Designing a minibinder against an Alteromonas carrier domain-containing protein

Target, a carrier domain-containing protein from Alteromonas (possibly one domain of it): MSLSHITQFIVEYIEENTSEAAPSIDATTEFATSGILDSFAILNLIITLESEFEIKFSIDELSDESIRTVGPLAKLVHAKRGDS

Starting binder, 93 residues: SEKEYEEIKEIAKKQVKLMLDFRKNGGSEEEVEKKFGELNKEFVDLAKKVEDELSTEQRTFIIGLAISANIIGALPPEEVSIEDLEDLLKMIN

Structure prediction before any mutation:
Amino acid sequence: MSLSHITQFIVEYIEENTSEAAPSIDATTEFATSGILDSFAILNLIITLESEFEIKFSIDELSDESIRTVGPLAKLVHAKRGDS
Amino acid sequence: SEKEYEEIKEIAKKQVKLMLDFRKNGGSEEEVEKKFGELNKEFVDLAKKVEDELSTEQRTFIIGLAISANIIGALPPEEVSIEDLEDLLKMIN
């Protein structure tokens, strides 16, 4: 599963679940702090990523800044898939 | 254990109440950020210790708390919504 595929998945999720009309979503989008998604949508994103990509996030990964932005989140998912 | 699960929730409540008190009553931004970070470390350390023992329902709830704390910690304390904090505190109870 490529990094670009994972990135696109996250972008499409945000586009379909945003509480606001966002002009564009890409790897640099800081969805956690911008108000684009509410906390329930972010929780659902995390759970959906676990199901879709067959991974399990640890609590310290979820407390890290990497989950706040599309690109870093996609890289974390990719790394967890690649080790298996 | 059930005791540790309840303790994790109590730490999360302290984090929310700390920020809510700051937002309602004011204070030192630096002190609230420091104390929030200390509580978050306690939360993460305990949750990480028992994460493999949590039921699916418990894990989902703790993940939600971790994500909420992550978002709160990323914002200047003055920008954290009082309504969001009150809603989160209700959810934990």
């Amino acid at each position: 599963m490529s990094l670009s595929h994972i990135t696109q998945f996250i972008v499409e999720y945000i586009e379909e679940n945003t509480s606001e009309a966002a002009p564009s979503i890409d790897a640099t989008t800081e969805f956690a702090t911008s108000g684009i998604l509410d906390s329930f949508a972010i929780l659902n994103l995390i759970i959906t990523l676990e199901s879709e990509f067959e991974i399990k996030f640890s609590i310290d990964e979820l407390s890290d800044e990497s989950i706040r932005t599309v690109g870093p989140l996609a890289k974390l998912v990719h790394a967890k898939r690649g080790d298996s | 254990s059930e005791k540790e699960y309840e303790e994790i929730k109590e730490i999360a409540k302290k984090q929310v109440k700390l920020m809510l008190d700051f937002r309602k009553n004011g204070g030192s931004e630096e002190e609230v950020e420091k104390k929030f970070g200390e509580l978050n470390k306690e939360f993460v350390d305990l949750a990480k210790k028992v994460e493999d023992e949590l039921s699916t329902e418990q894990r989902t709830f703790i993940i939600g708390l971790a994500i909420s704390a992550n978002i709160i910690g990323a914002l200047p304390p003055e920008e954290v919504s009082i309504e969001d904090l009150e809603d989160l505190l209700k959810m934990i109870n």

The target site combines hydrophobic side chains (I42, L43, I46, I59, L62) with charged ones (E50, K56, D60, R68). The binder's helix 2 lies against target S58 to D60, and its helix 3 runs from target E50 across the hydrophobic patch to R68. All structures and binding changes here are computed, not measured. Every swap is in the binder, and each mutant is compared with the template, the best design so far, which only an improvement replaces.

1. Problem: Are N70Q, I71Q and A74Y, all in helix 3, likely to strengthen binding? Solution: No, they probably weaken it greatly. Binder N70 hydrogen-bonds to target R68 and the backbone of L62 and D64; the longer Q70 keeps only the L62 bond. Q71 trades hydrophobic contact with target I42 for bonds around S39, and Y74 bonds to target R68. These new bonds apparently cannot replace what is lost.

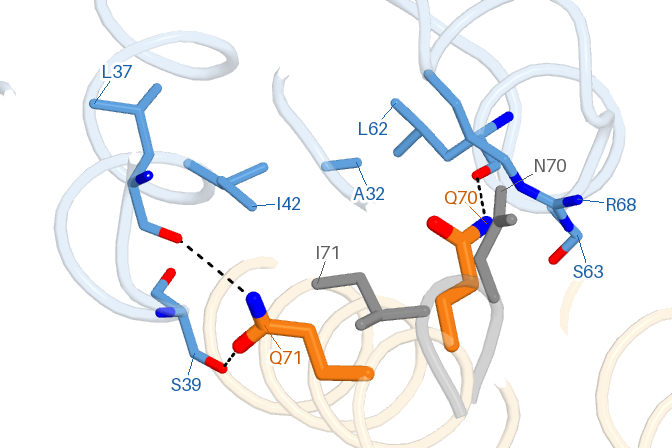
N70Q and I71Q near target S39, I42, L62 and R68, with old side chains gray, new ones orange and target residues blue. In every panel, a dashed line is a polar contact in that particular model; the text follows the consensus of the predictions, so the two can differ.

2. Problem: In what direction, if any, would V44M, A66V and I67V move predicted binding? Solution: It stays about level. The shorter V67 leaves target I42, L43 and I46 for L62. Meanwhile V66 settles against target I59, L62 and S63, and M44 exchanges target D60 for S63. Gains and losses may cancel, and the template stands.

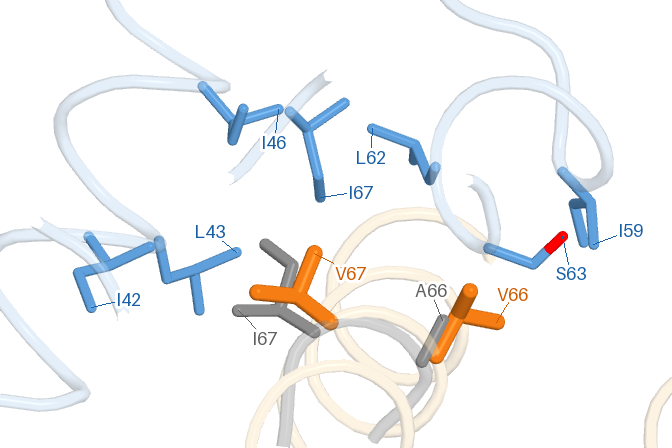
I67V and A66V with target I42, L43, I46, I59 and L62.

3. Problem: Judge the A47V, R59Q, I67Y mutant: does predicted binding drop? Solution: Yes, it drops. Binder R59 forms a salt bridge with target E50 and a hydrogen bond to the F57 backbone; neutral Q59 bonds only to target K56. V47 still meets target I59, while bulky Y67 reaches target F31 and the pose shifts. The lost charge pair and the displacement are both plausible causes.

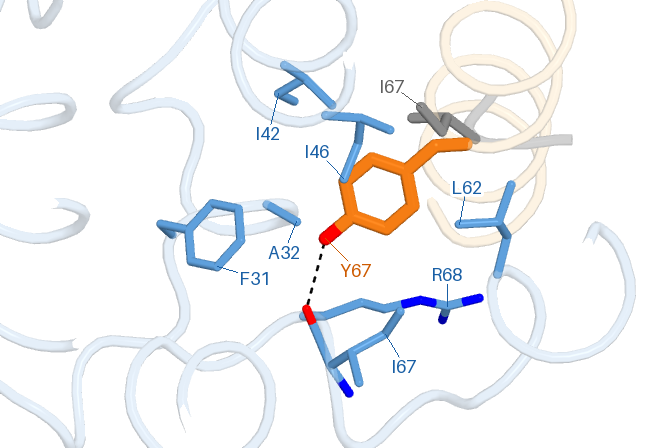
I67Y among target F31, I42, I46 and L62.

4. Problem: Classify the predicted effect of I67M, A74Q and L75I on binding. Solution: Decreased, by a wide margin. M67 keeps target I46 but moves from I42 and L43 toward L62. Q74 adds a bond to target R68, while loop residue I75 loses the leucine's contact with target T33. Poorer hydrophobic fit may outweigh the added bond.

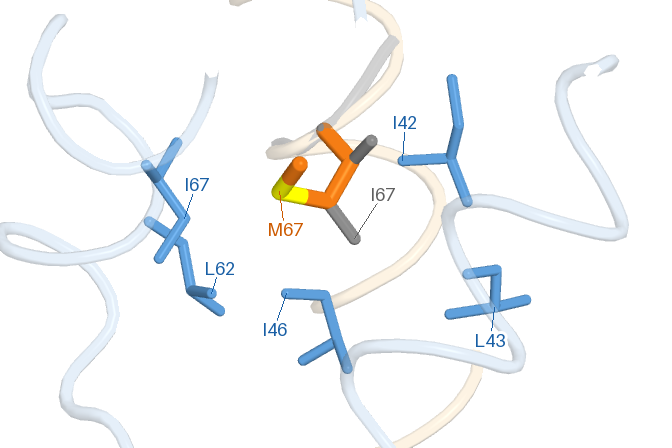
I67M beside target I42, L43, I46 and L62.

5. Problem: With K48R, I67V and L75E, is predicted binding tightened or loosened? Solution: Loosened, by the look of it. R48 preserves the salt bridge to target D60, but V67 only grazes the hydrophobic patch, E75 leaves target T33, and binder I63 loses target L43. Unlike in mutant 2, no new packing offsets the smaller valine, which may explain the difference.

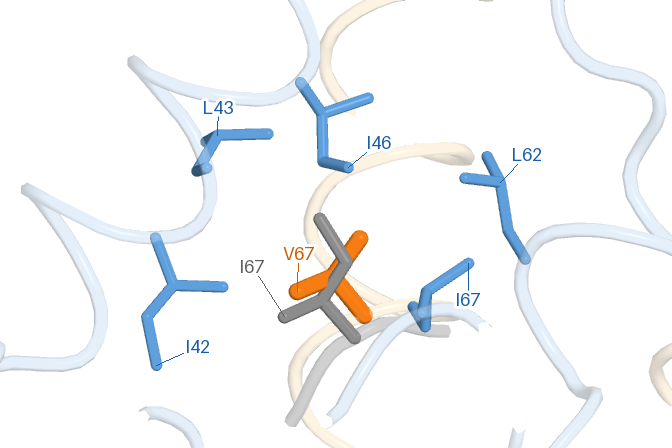
I67V facing target I42, L43, I46 and L62.

6. Problem: Is the K48R, T60R, N70Q mutant expected to bind less or more avidly than the template? Solution: Less avidly. R48 still pairs with target D60, R60 leans on target L43, and Q70 retains the asparagine's bonds, adding one to the target S63 backbone. Binder I67 does lose target I46, but the contacts otherwise explain little.

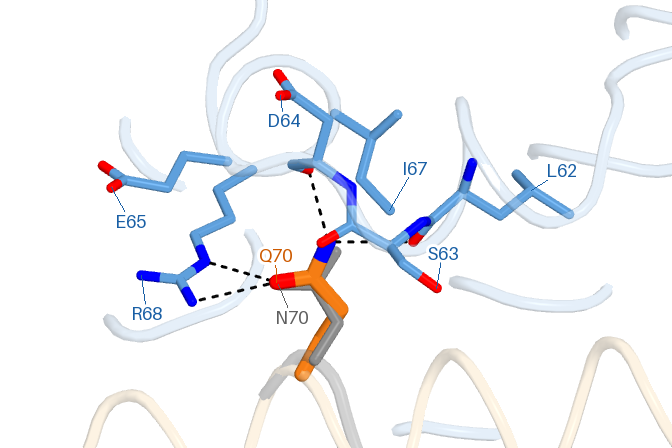
N70Q beside target L62, S63, D64 and R68.

7. Problem: Are R59Y, G64Y, L65I and N70Q likely to strengthen binding? Solution: No, they probably weaken it severely. Y59 reduces the salt bridge with target E50 to a hydrogen bond, and Q70 loses the target L62 backbone. Y64 gains target S39, F40 and L43, while I65 makes no lasting contact. The added aromatic surface seems a poor exchange for the polar anchors.

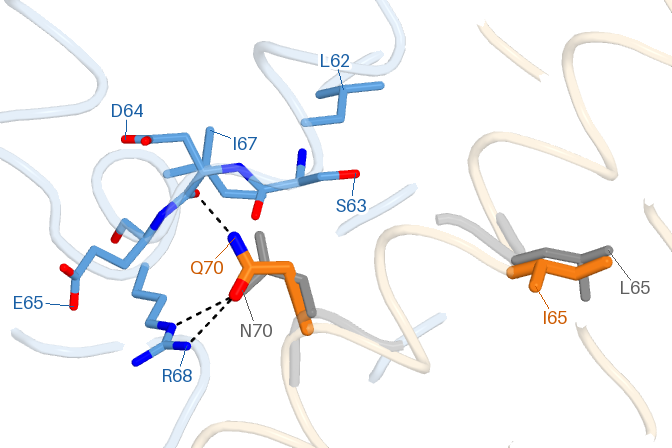
N70Q and L65I, with target L62, S63, D64 and R68.

8. Problem: Which way, if any, would V44H, R59E and S68H move predicted binding? Solution: Sharply downward. H44 bonds to target D60 and H68 to target S39. E59 pairs with target K56 but abandons E50 and F57, and an acid could repel E50. Binder I63 and I67 also lose target L43 and I42, respectively, so the damage may be spread across helix 3.

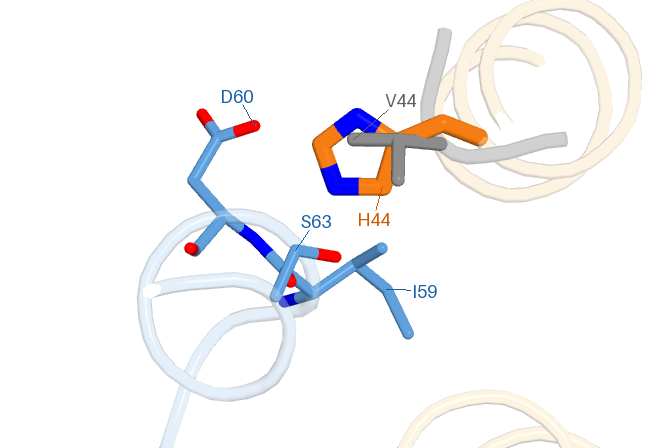
V44H near target I59, D60 and S63.

9. Problem: Judge the Q15M, S55L, I63M, D84F mutant: does predicted binding drop? Solution: No, it climbs, and all four swaps enter the template. Flexible M63 keeps the isoleucine's contacts with target L43 and L62, and neighboring binder I62 gains target I59. In helix 4, F84 reaches target S39, which the aspartate did not. M15 and L55 make no lasting target contact. Fuller packing may help, though no swap is isolated.

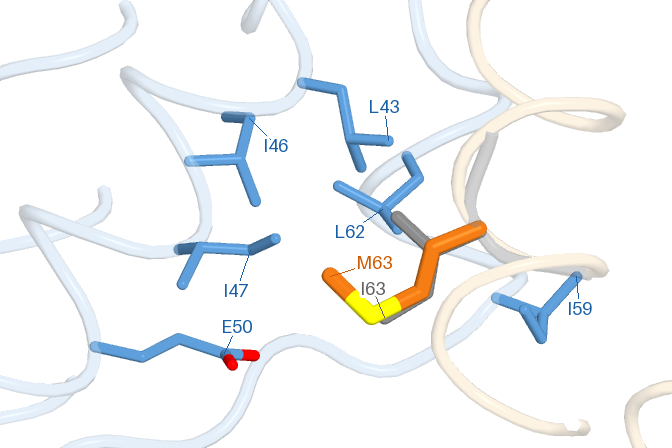
I63M among target L43, I46, I59 and L62.

10. Problem: Classify the predicted effect of A47L, I67V and F84N on binding. Solution: Decreased. L47 meets target I59 just as alanine does. V67 only skims the hydrophobic patch, N84 scarcely reaches target S39, and binder I62 and M63 lose target I59 and L43, respectively. Thinner packing is a likely cause.

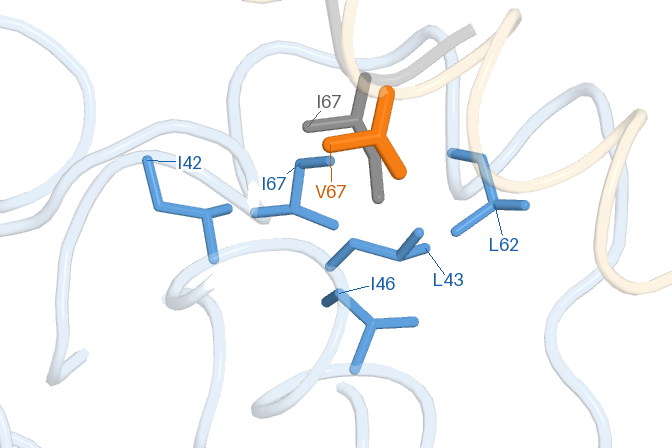
I67V with target I42, L43, I46 and L62.

11. Problem: With K48V, S68D and L88V, is predicted binding tightened or loosened? Solution: Tightened, it appears, and all three swaps join the template. V48 gives up the salt bridge to target D60 but rests against both I59 and D60. D68 turns a glancing contact with target S39 into a hydrogen bond, a natural role for a carboxylate facing a serine. Binder E51 gains a bond to target S58, and V88 stays off the interface. The salt bridge seems dispensable.

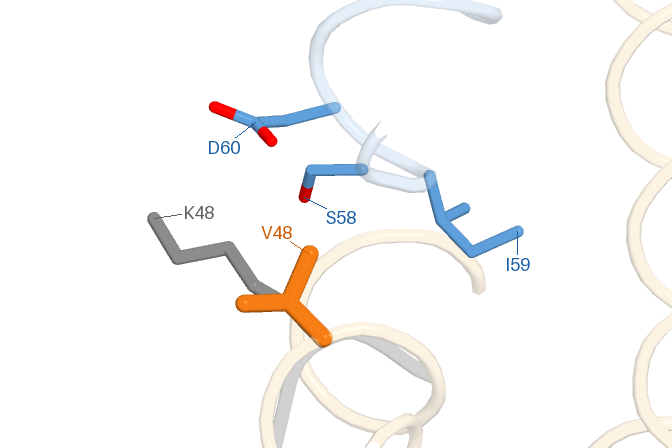
K48V beside target S58, I59 and D60.

12. Problem: Is the M63L, I67T, I71M, F84M mutant expected to bind less or more avidly than the template? Solution: Less avidly. L63 exchanges target L43 for I59, and small, polar T67 loses its hold on target I42 and L43. M71 picks up target I42, but M84 leaves target S39. Uncovering target L43 may be the main cost.

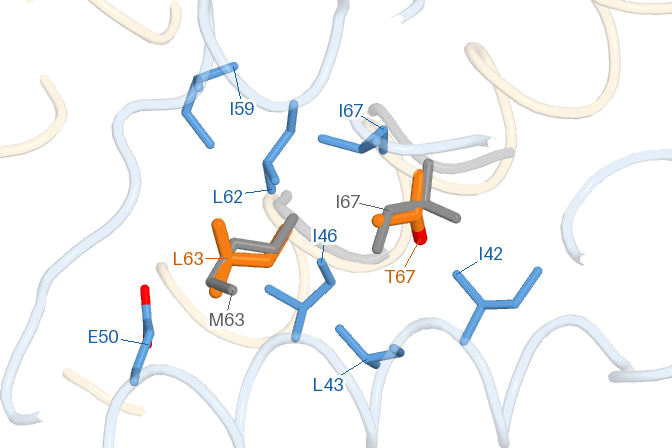
M63L and I67T with target I42, L43, I59 and L62.

13. Problem: Are V48N, A66E, N70W and A74L likely to strengthen binding? Solution: No, they probably weaken it greatly. W70 spreads onto target A32 and I42 but forfeits the bonds to D64 and R68, and L74 moves from target R68 to A32 and T33. E66 places a charge against hydrophobic target L62. N48 bonds to the target backbone at I59 and D60, while binder E51 loses its bonds. Bulk seems a poor substitute for the asparagine network.

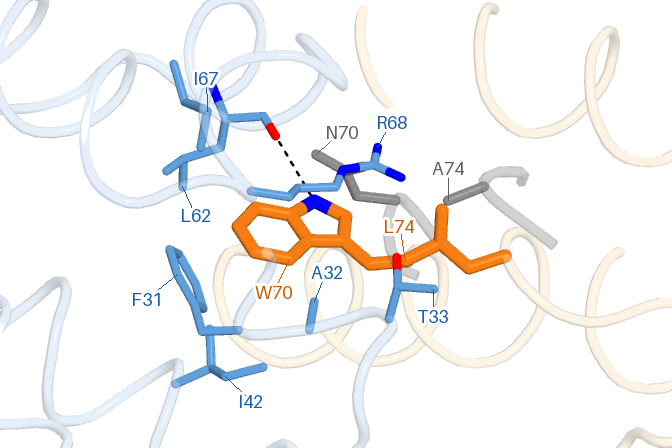
N70W and A74L near target A32, T33, I42 and R68.

14. Problem: In what direction, if any, would E42Q, T56D and E57V move predicted binding? Solution: It stays about where it is, and the template stands. These positions in helices 2 and 3 have no lasting target contact before or after, which probably explains their tolerance for changed charge.

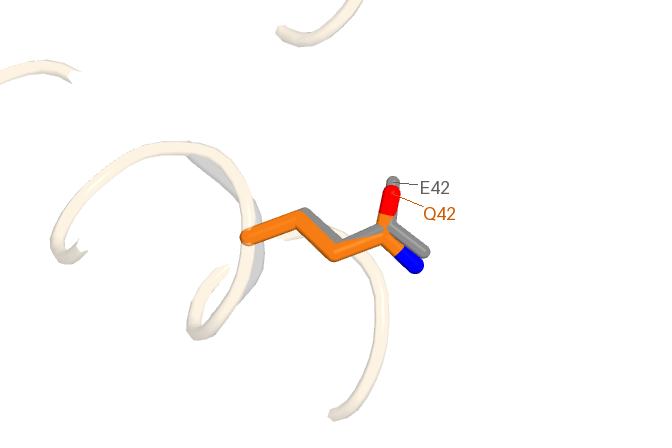
E42Q, with no target residue close enough to draw.

15. Problem: Judge the N40Q, E57V, T60I mutant: does predicted binding drop? Solution: Yes, steeply. The pose shifts, separating binder E51 from target S58 and binder F84 from target S39. Q40 merely brushes target L43, while I60 loses the threonine's light touch on target L43 and I47. Since E57V is tolerated in mutant 14, suspicion falls on the other swaps, though their faint contacts do not explain the shift.

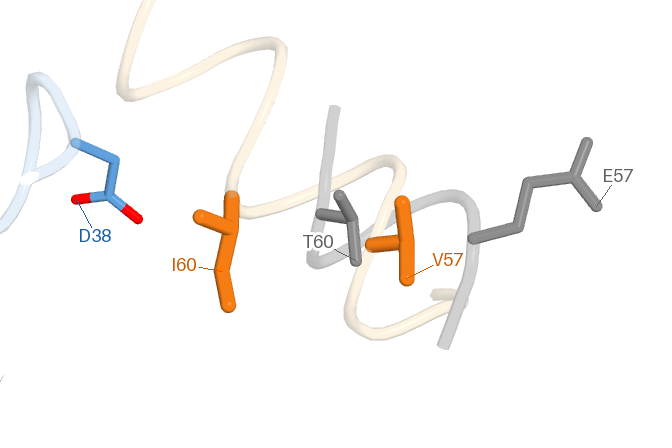
T60I and E57V near target D38, with the old binder laid onto the new pose.

16. Problem: Classify the predicted effect of V48D, E51G and F84D on binding. Solution: Essentially unchanged, so the template stands. G51 loses the bonds to target S58 and the I59 backbone, but D48 bonds to the target backbone at I59 and D60, perhaps taking over that role. D84 leaves target S39 and binder L75 leaves target T33, suggesting that neither contact is essential.

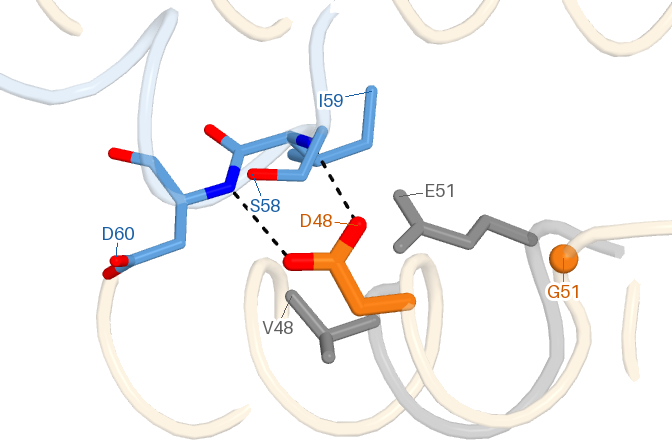
V48D and E51G beside target S58, I59 and D60.

The best design is mutant 11, which carries Q15M, K48V, S55L, I63M, S68D, D84F and L88V. It has a confidently modelled interface and is predicted to bind better than the start.

Final sequence: SEKEYEEIKEIAKKMVKLMLDFRKNGGSEEEVEKKFGELNKEFVDLAVKVEDELLTEQRTFIMGLAIDANIIGALPPEEVSIEFLEDVLKMIN

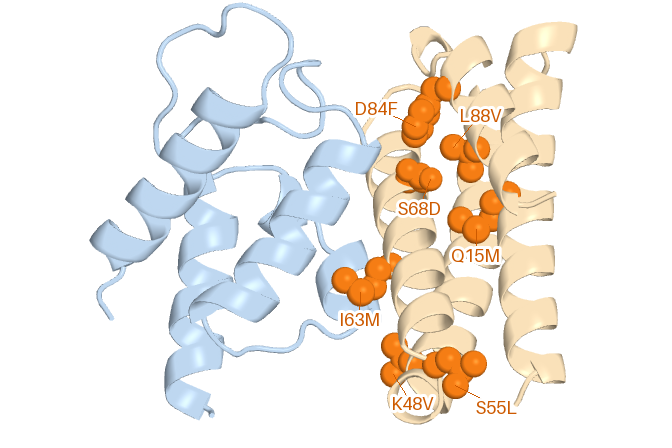
The final complex, with the target pale blue, the binder pale orange and side chains that differ from the start as orange spheres.

The predictions favor a helix 3 with a hydrophobic middle between two polar anchors. Binder R59 supplies a positive charge for target E50, and the short amide of N70 bonds to target R68 and the backbone of L62 and D64. Every mutant replacing either fares worse, although always with other swaps present. Between them, binder M63 and I67 cover target I42, L43 and L62. Valine at 67 breaks even only alongside added packing nearby.

At the edges, the predictions favor small binder residues at 47 and 74, valine at 48 against target I59, and a hydrogen-bond acceptor such as E51 or D48 for the target backbone there. Binder D68 and I71 suit target S39, with F84 an optional extra contact. They discourage uncovering target L43, enlarging binder positions 70 and 74, replacing binder T60, and trading an anchor for new contacts elsewhere.